The target was a B box-type domain-containing protein from Thermoprotei.

Target sequence: MLCEICEALEAVGQCRLCGRYVCSTHIGVDGICSICREALCRICYQRLSISSCLVCGRVVCRECSIELQPSIRVCRECYDKLLNDKAYVKYRRFLRRFVREWEKENASELREDLHG

Starting nanobody, numbered sequentially along the chain: QVQLVETGGGLVQTGGSLRLSCKASGRTSSILSEGWFRQAPGKERDFVAKIIWGLGTTTYADSVKGRFTISRDNASNMVYLLMNNLKPEDTAVYYCAASRFFLLEATAAENFQYWGQGTQVTVSS

Backbone model:
Amino acid sequence: MLCEICEALEAVGQCRLCGRYVCSTHIGVDGICSICREALCRICYQRLSISSCLVCGRVVCRECSIELQPSIRVCRECYDKLLNDKAYVKYRRFLRRFVREWEKENASELREDLHG
Amino acid sequence: QVQLVETGGGLVQTGGSLRLSCKASGRTSSILSEGWFRQAPGKERDFVAKIIWGLGTTTYADSVKGRFTISRDNASNMVYLLMNNLKPEDTAVYYCAASRFFLLEATAAENFQYWGQGTQVTVSS
Repeated sequence: MLCEICEALEAVGQCRLCGRYVCSTHIGVDGICSICREALCRICYQRLSISSCLVCGRVVCRECSIELQPSIRVCRECYDKLLNDKAYVKYRRFLRRFVREWEKENASELREDLHG
Repeated sequence: QVQLVETGGGLVQTGGSLRLSCKASGRTSSILSEGWFRQAPGKERDFVAKIIWGLGTTTYADSVKGRFTISRDNASNMVYLLMNNLKPEDTAVYYCAASRFFLLEATAAENFQYWGQGTQVTVSS
């Protein structure tokens, strides 16, 4: 069976995240293929990401992030800083306002897109 | 889609001043931080300054701190870089950049999704 990524070398294993059969070049020692590795959560490097952190931009899995509103996520590291770091207290208040204003604005834009 | 257009580049003598402008258009409500980068010939694109939407918090590269000032006019969606006491080593193409994320601490170019086409700044001896 040929590698499902390169189609040139014999497959030597199966990716534990996506199930692709891949060659030794396209699978890491942790059993994750090169395609899945590009989508790994930047906090844990164990699970595939589902979104990006609004604060830092890193892609994150569900377990390494907090959902503030639909479509709005913050990674656990940024969330901890917002809660516990005195330098970030005023930013926490601003972020709460931003989330409320963002939700109002996007609801309006979605309605305009549907009718326009 | 966001479009960024820089203006204000040019030739200036050592010790002189220049103000760069960046106009954002399109879906500008998605922009949460804006900044300036520069690239000298044969070098990588280097961070210069950034400003966070809302709070107005600014960050500067050490090499320009005290000489350069980033500011923003919210009504016009304009971002400015006032460059004072210019030196020959400030010669570069200056790029306006914008990010969909706040970037409280990050200054790497990979964190910015929108880029202008650049404007040349040349500082003569």

All structures and effects described here were computed, and none was checked by experiment.

Round 1 swapped F to L at position 102, in the nanobody's CDR3, and the predicted effect was negative. Neither the starting design nor the variant could be placed reliably on the target, so no contact could be blamed. The starting design remained the template, the best design so far and the base for the next swap.

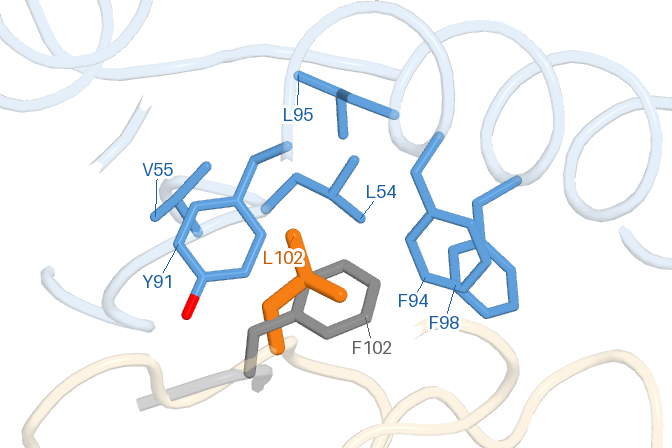
F to L at position 102, with the old side chain in gray, the new one in orange and target residues, including L54, F94, L95 and F98, in blue. Dashes in these pictures mark polar contacts in a single prediction; the text goes by what most predictions agree on, which may be fewer bonds.

Round 2 changed the next residue, L to F at position 103, and the modelled interaction got weaker. The larger aromatic side chain left the binding mode unresolved, and the swap was dropped.

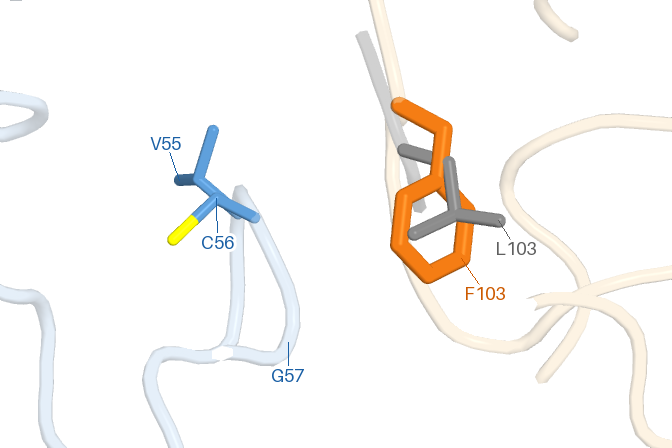
L to F at position 103, with target V55, C56 and G57.

In round 3, F to K at position 101, also in CDR3, gave a predicted loss. A flexible, positively charged side chain replaced a hydrophobic ring, but there was no dependable pose to show why that mattered.

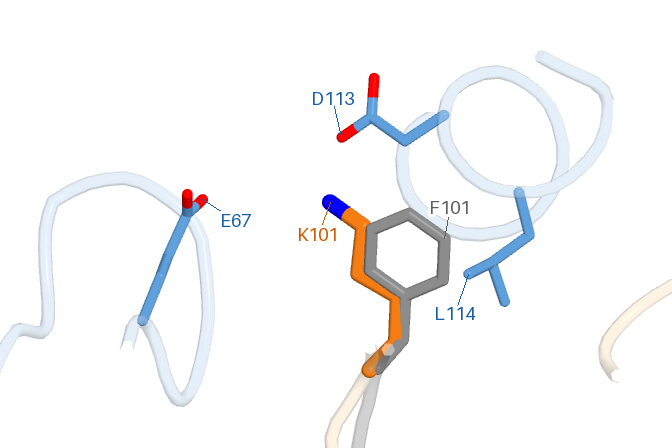
F to K at position 101, with the old binder laid onto the new pose and target E67, D113 and L114 drawn.

Round 4 tried L to I at position 104 of the same loop, and the prediction hardly moved. Shifting the side chain's branch point did not settle the docking, so the template kept its leucine.

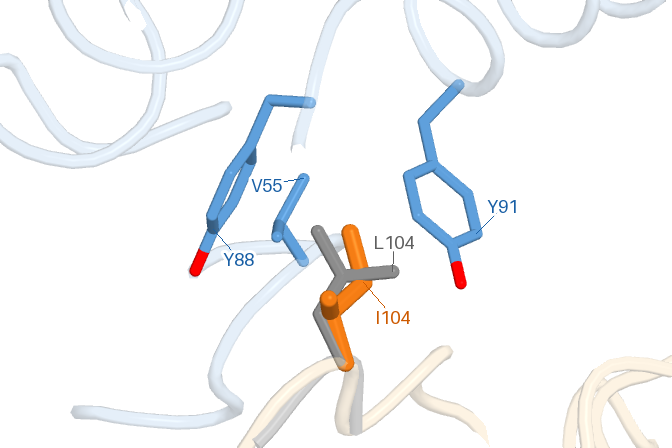
L to I at position 104, with target V55, Y88 and Y91.

The swap in round 5, F to N at position 101, was expected to hurt. With a smaller, neutral amide at this spot, the nanobody's placement was still too uncertain to interpret.

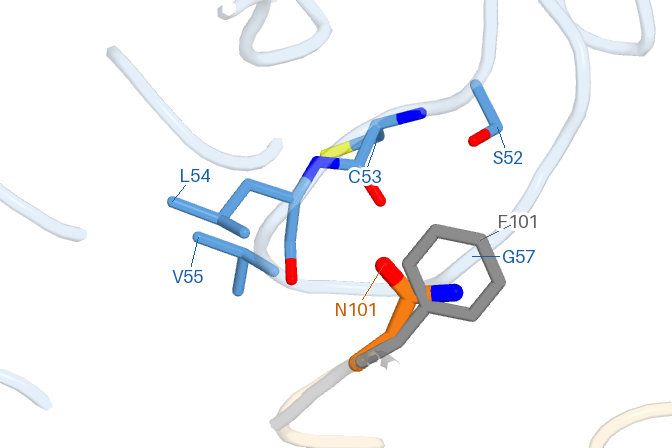
F to N at position 101, with target S52, C53, L54, V55 and G57.

Round 6 moved to CDR2 with L to R at position 55, and the predicted effect was negative. It traded a hydrophobic side chain for a charged one, again without trustworthy contacts to explain the result. The starting design was still the template.

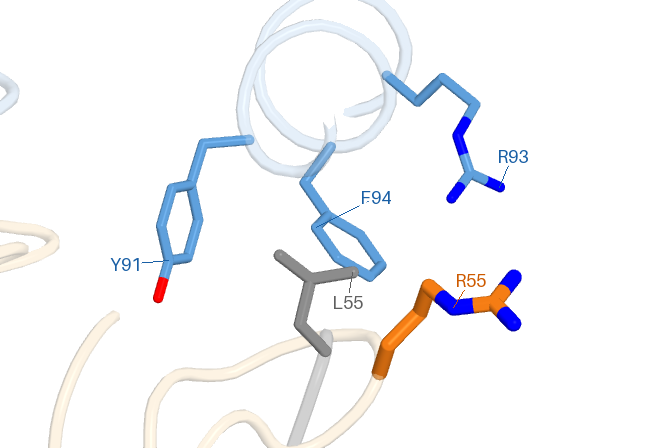
L to R at position 55, with target Y91, R93 and F94.

Round 7 swapped F to G at position 101, and the modelled interaction got much stronger. A credible pose appeared, with the nanobody's G101 lying lightly against the target stretch from C53 to G57. Glycine has no side chain to bury, so the gain probably came from letting CDR3 approach closely or adopt a backbone shape that other residues disfavor. Either would fit the poorer predictions for phenylalanine, lysine and asparagine. This variant became the template.

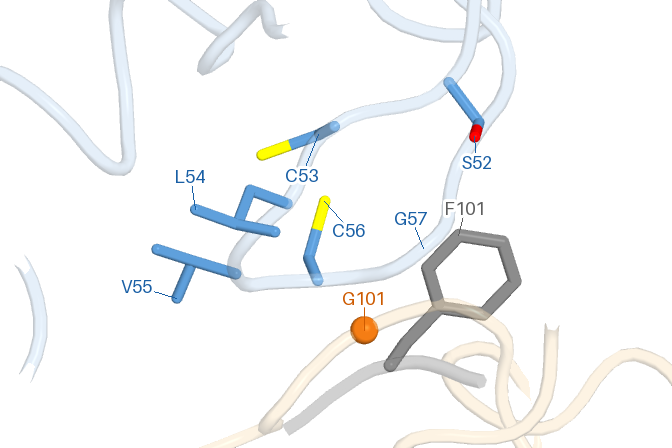
F to G at position 101, with target residues S52 through G57.

In round 8, S to M at position 99 in CDR3 brought a large predicted loss. The serine had grazed target C56 and G57, whereas methionine only brushed C56 and the pose moved. Nanobody I52, L55 and T57 picked up contacts around target K90 and Y91. However, nanobody F102 lost its backbone hydrogen bond to target L54 and its packing against F98, while nanobody L104 came away from target V55. The longer side chain may have pushed the loop out of its seat.

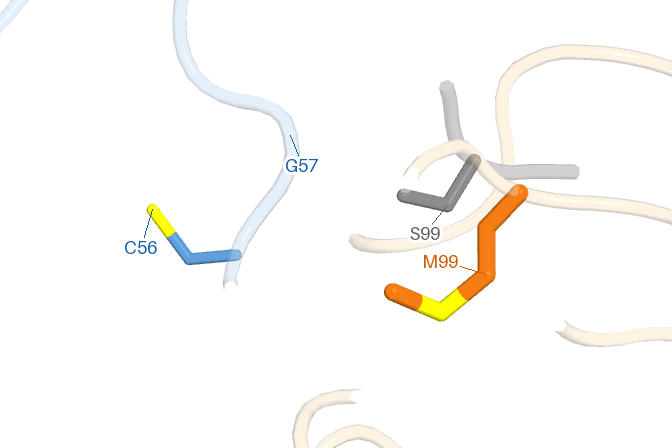
S to M at position 99, with target C56 and G57.

Round 9 reversed a CDR3 charge, E to K at position 105, and the predicted effect was strongly negative. The glutamate had rested against target A87, Y88 and Y91, forming a salt bridge with K90 and a hydrogen bond to Y91. With lysine, no reliable pose remained. Replacing an attraction to target K90 with a repulsion was a likely cause.

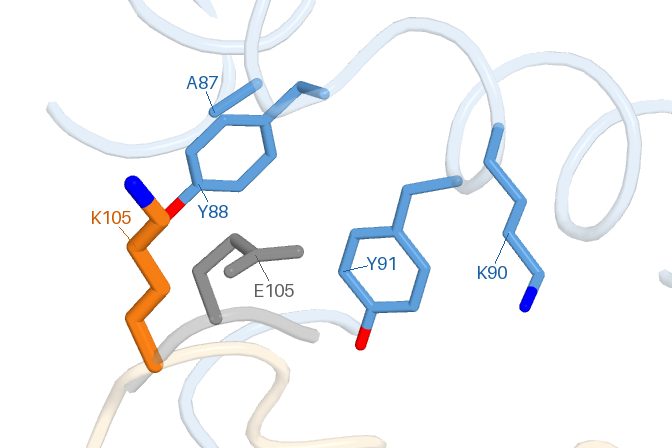
E to K at position 105, with target A87, Y88, K90 and Y91.

Round 10 swapped N to F at position 111, further along CDR3, for a predicted gain. Asparagine had only skimmed target C56, while phenylalanine packed against both C56 and R58. An aromatic ring can sit well against cysteine sulfur and the long arginine side chain, which plausibly explained the improvement. The template now carried both G101 and F111.

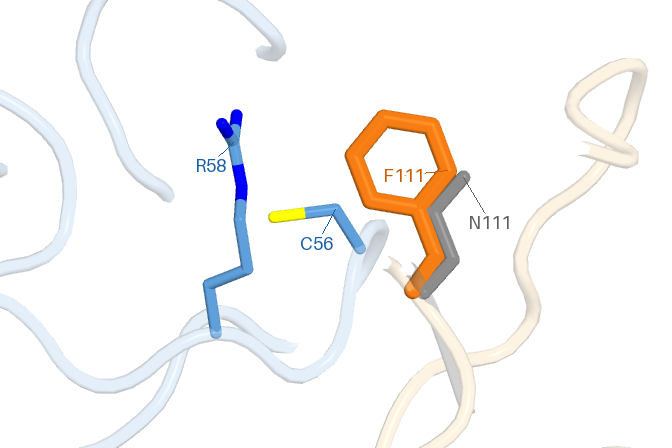
N to F at position 111, with target C56 and R58.

With G to K at position 101 in round 11, the modelled interaction became far weaker. Glycine's light contact with target C53 through G57 gave way to an uncertain placement. Lysine had now fared poorly here in two backgrounds, consistent with a site that had little room for a side chain.

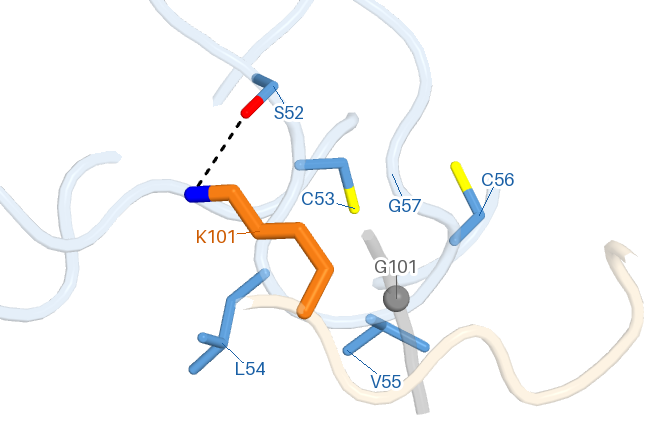
G to K at position 101, with target residues S52 through G57.

Round 12 tried S to L at position 99, which was expected to hurt badly. Serine had sat at the edge of target C56 and G57, and the leucine variant could not be docked with confidence. Together with methionine, this suggested that bulky hydrophobic residues did not fit, although the loss of serine's hydroxyl could also have mattered.

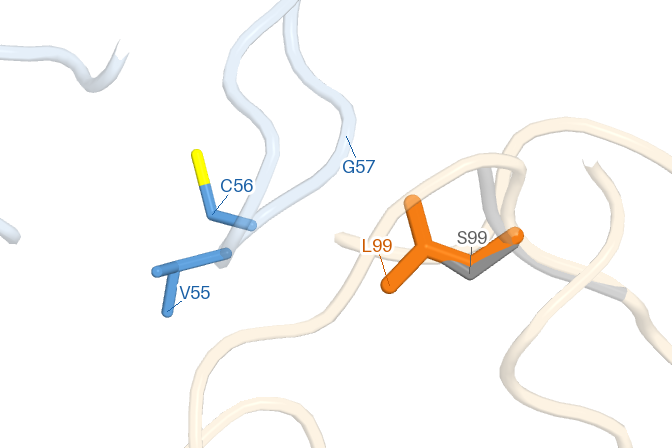
S to L at position 99, with the variant laid onto the earlier design's pose beside target V55, C56 and G57.

In round 13, E to L at position 110 in CDR3 left the predicted interaction essentially unchanged. Both residues made only glancing contact with target R58. Despite the opposite charges, the glutamate had formed no salt bridge there, so it apparently had little to lose. The template kept E110.

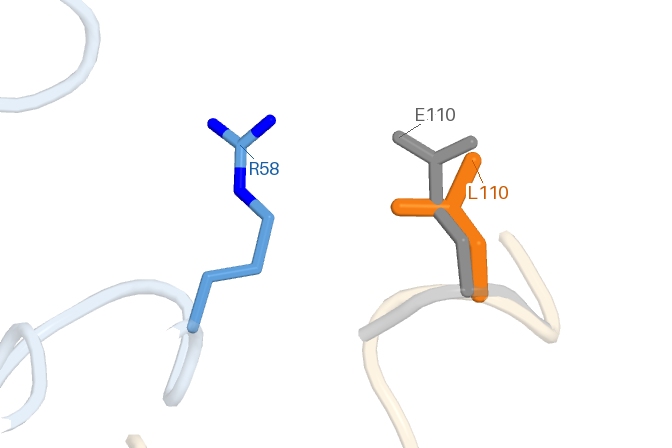
E to L at position 110, with target R58.

Round 14 swapped L to G at position 103, and the modelled interaction weakened. The backbone hydrogen bond with target V55 survived, but leucine's packing against target C56 disappeared. The side chain therefore seemed to contribute in its own right, and glycine may also have loosened the loop.

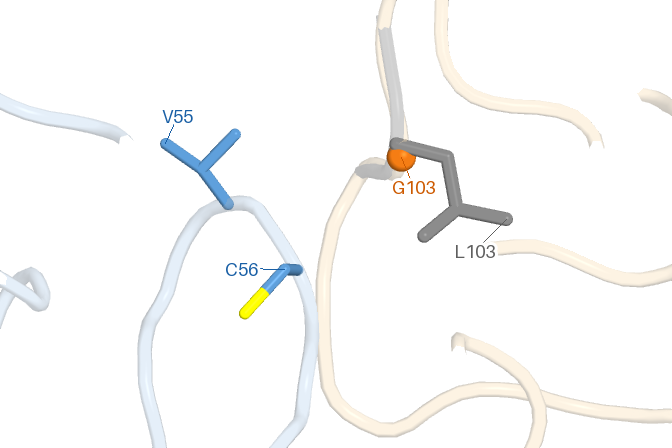
L to G at position 103, with target V55 and C56.

For L to V at position 104, in round 15, the predicted loss was large. Leucine had nestled among target V55, Y88 and Y91, while valine just reached Y91. The neighboring nanobody residue E105 also lost its salt bridge to target K90 and its packing against A87 and Y88. New contacts from nanobody L32 to target F98 and from nanobody R100 to target S52 did not compensate. Leucine's extra reach probably both filled this hydrophobic patch and held E105 in place.

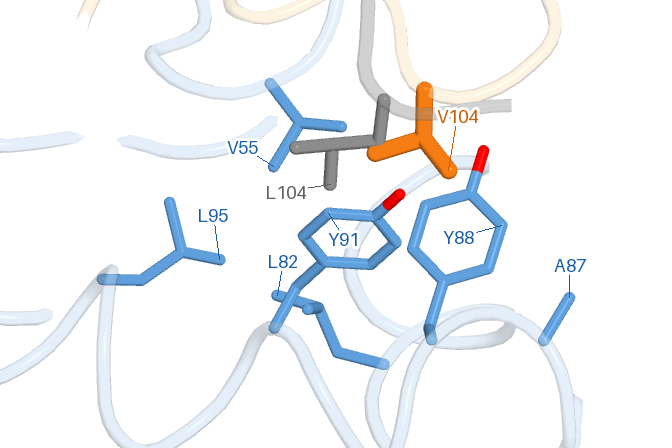
L to V at position 104, with target residues including V55, A87, Y88 and Y91.

Round 16 added a hydroxyl, F to Y at position 102, and the predicted effect was negative. Tyrosine kept the backbone hydrogen bonds to target L54 and V55 and the packing against L54, F94 and L95, but no longer engaged F98. Elsewhere, nanobody L104 gained a backbone hydrogen bond to target Y91, and nanobody R100 stopped leaning on target S52. The polar tip presumably suited this nonpolar surface less well than a plain ring.

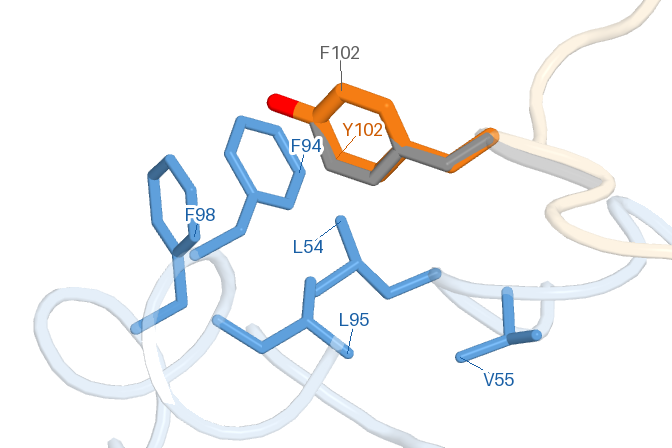
F to Y at position 102, with target L54, V55, F94, L95 and F98.

Round 17 turned to CDR1 with L to D at position 32, and the modelled interaction got much weaker. Leucine had made only marginal contact with target L54, yet the aspartate variant had no dependable pose. So small a contact did not explain so large an effect. A charge near a hydrophobic surface or a disturbed loop shape were both possible causes.

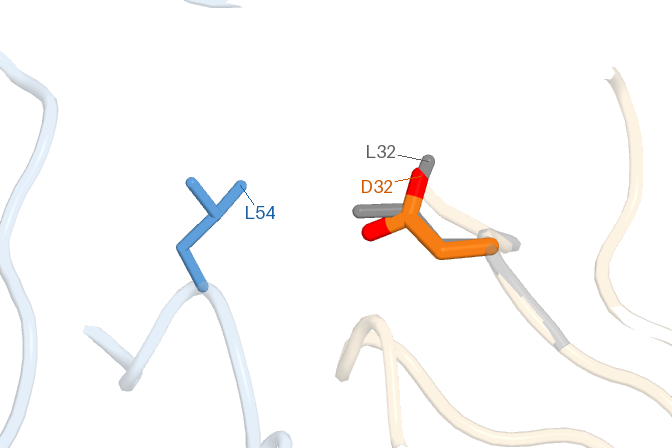
L to D at position 32, with the variant laid onto the earlier design's pose beside target L54.

In round 18, G to Q at position 101 produced a large predicted loss. Glutamine made fuller contact with target L54 and G57 than glycine had, but the nanobody shifted. Its L32 gained packing against target F98, and its L104 and E105 gained hydrogen bonds to target V55 and Y88, respectively. Meanwhile, its R100 lost its hold on target S52 and G57, and its F102 lost the backbone hydrogen bond to target V55. Making room for a side chain apparently cost more than the new contacts returned.

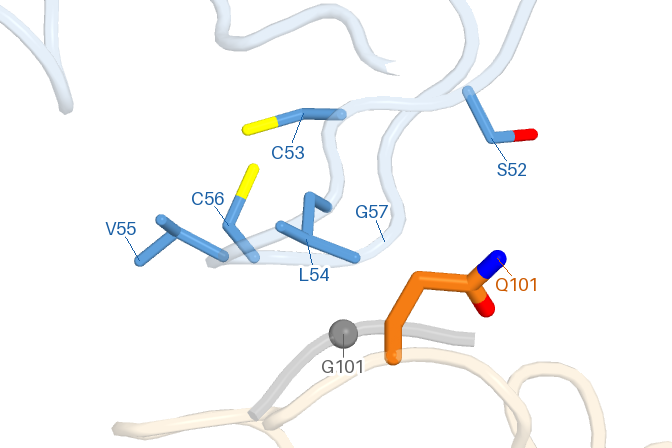
G to Q at position 101, with target residues S52 through G57.

The best design overall was the template from round 10, combining F to G at position 101 with N to F at position 111. Its modelled interaction was far stronger than the starting design's, though confidence in the interface was only moderate.

Final sequence: QVQLVETGGGLVQTGGSLRLSCKASGRTSSILSEGWFRQAPGKERDFVAKIIWGLGTTTYADSVKGRFTISRDNASNMVYLLMNNLKPEDTAVYYCAASRGFLLEATAAEFFQYWGQGTQVTVSS

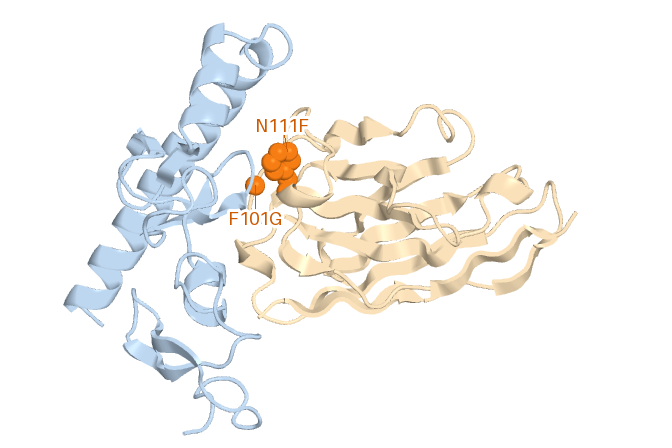
The whole final complex, with the target in pale blue, the nanobody in pale orange and the changes at positions 101 and 111 as orange spheres.

The predictions favored a CDR3 lying close along target S52 through R58. The backbones of nanobody F102 and L103 paired with the target backbone at L54 and V55, while nanobody R100 and Q113 hydrogen bonded to the backbone of target G57. That arrangement did best with glycine at 101, a small serine at 99, and leucine at 103 and phenylalanine at 111 to cover target C56.

Toward the target's helix, the models preferred an unsubstituted phenylalanine at 102 against target F94, L95 and F98, leucine at 104 among V55, Y88 and Y91, and glutamate at 105 facing K90. Nanobody L55 added packing against target Y91 and F94, and the backbone of nanobody A106 bonded to target Y88. Position 110 tolerated either glutamate or leucine. The predictions argued against added bulk at 99 or 101, a polar ring tip at 102, shorter side chains at 103 or 104, a positive charge at 105 and aspartate at 32.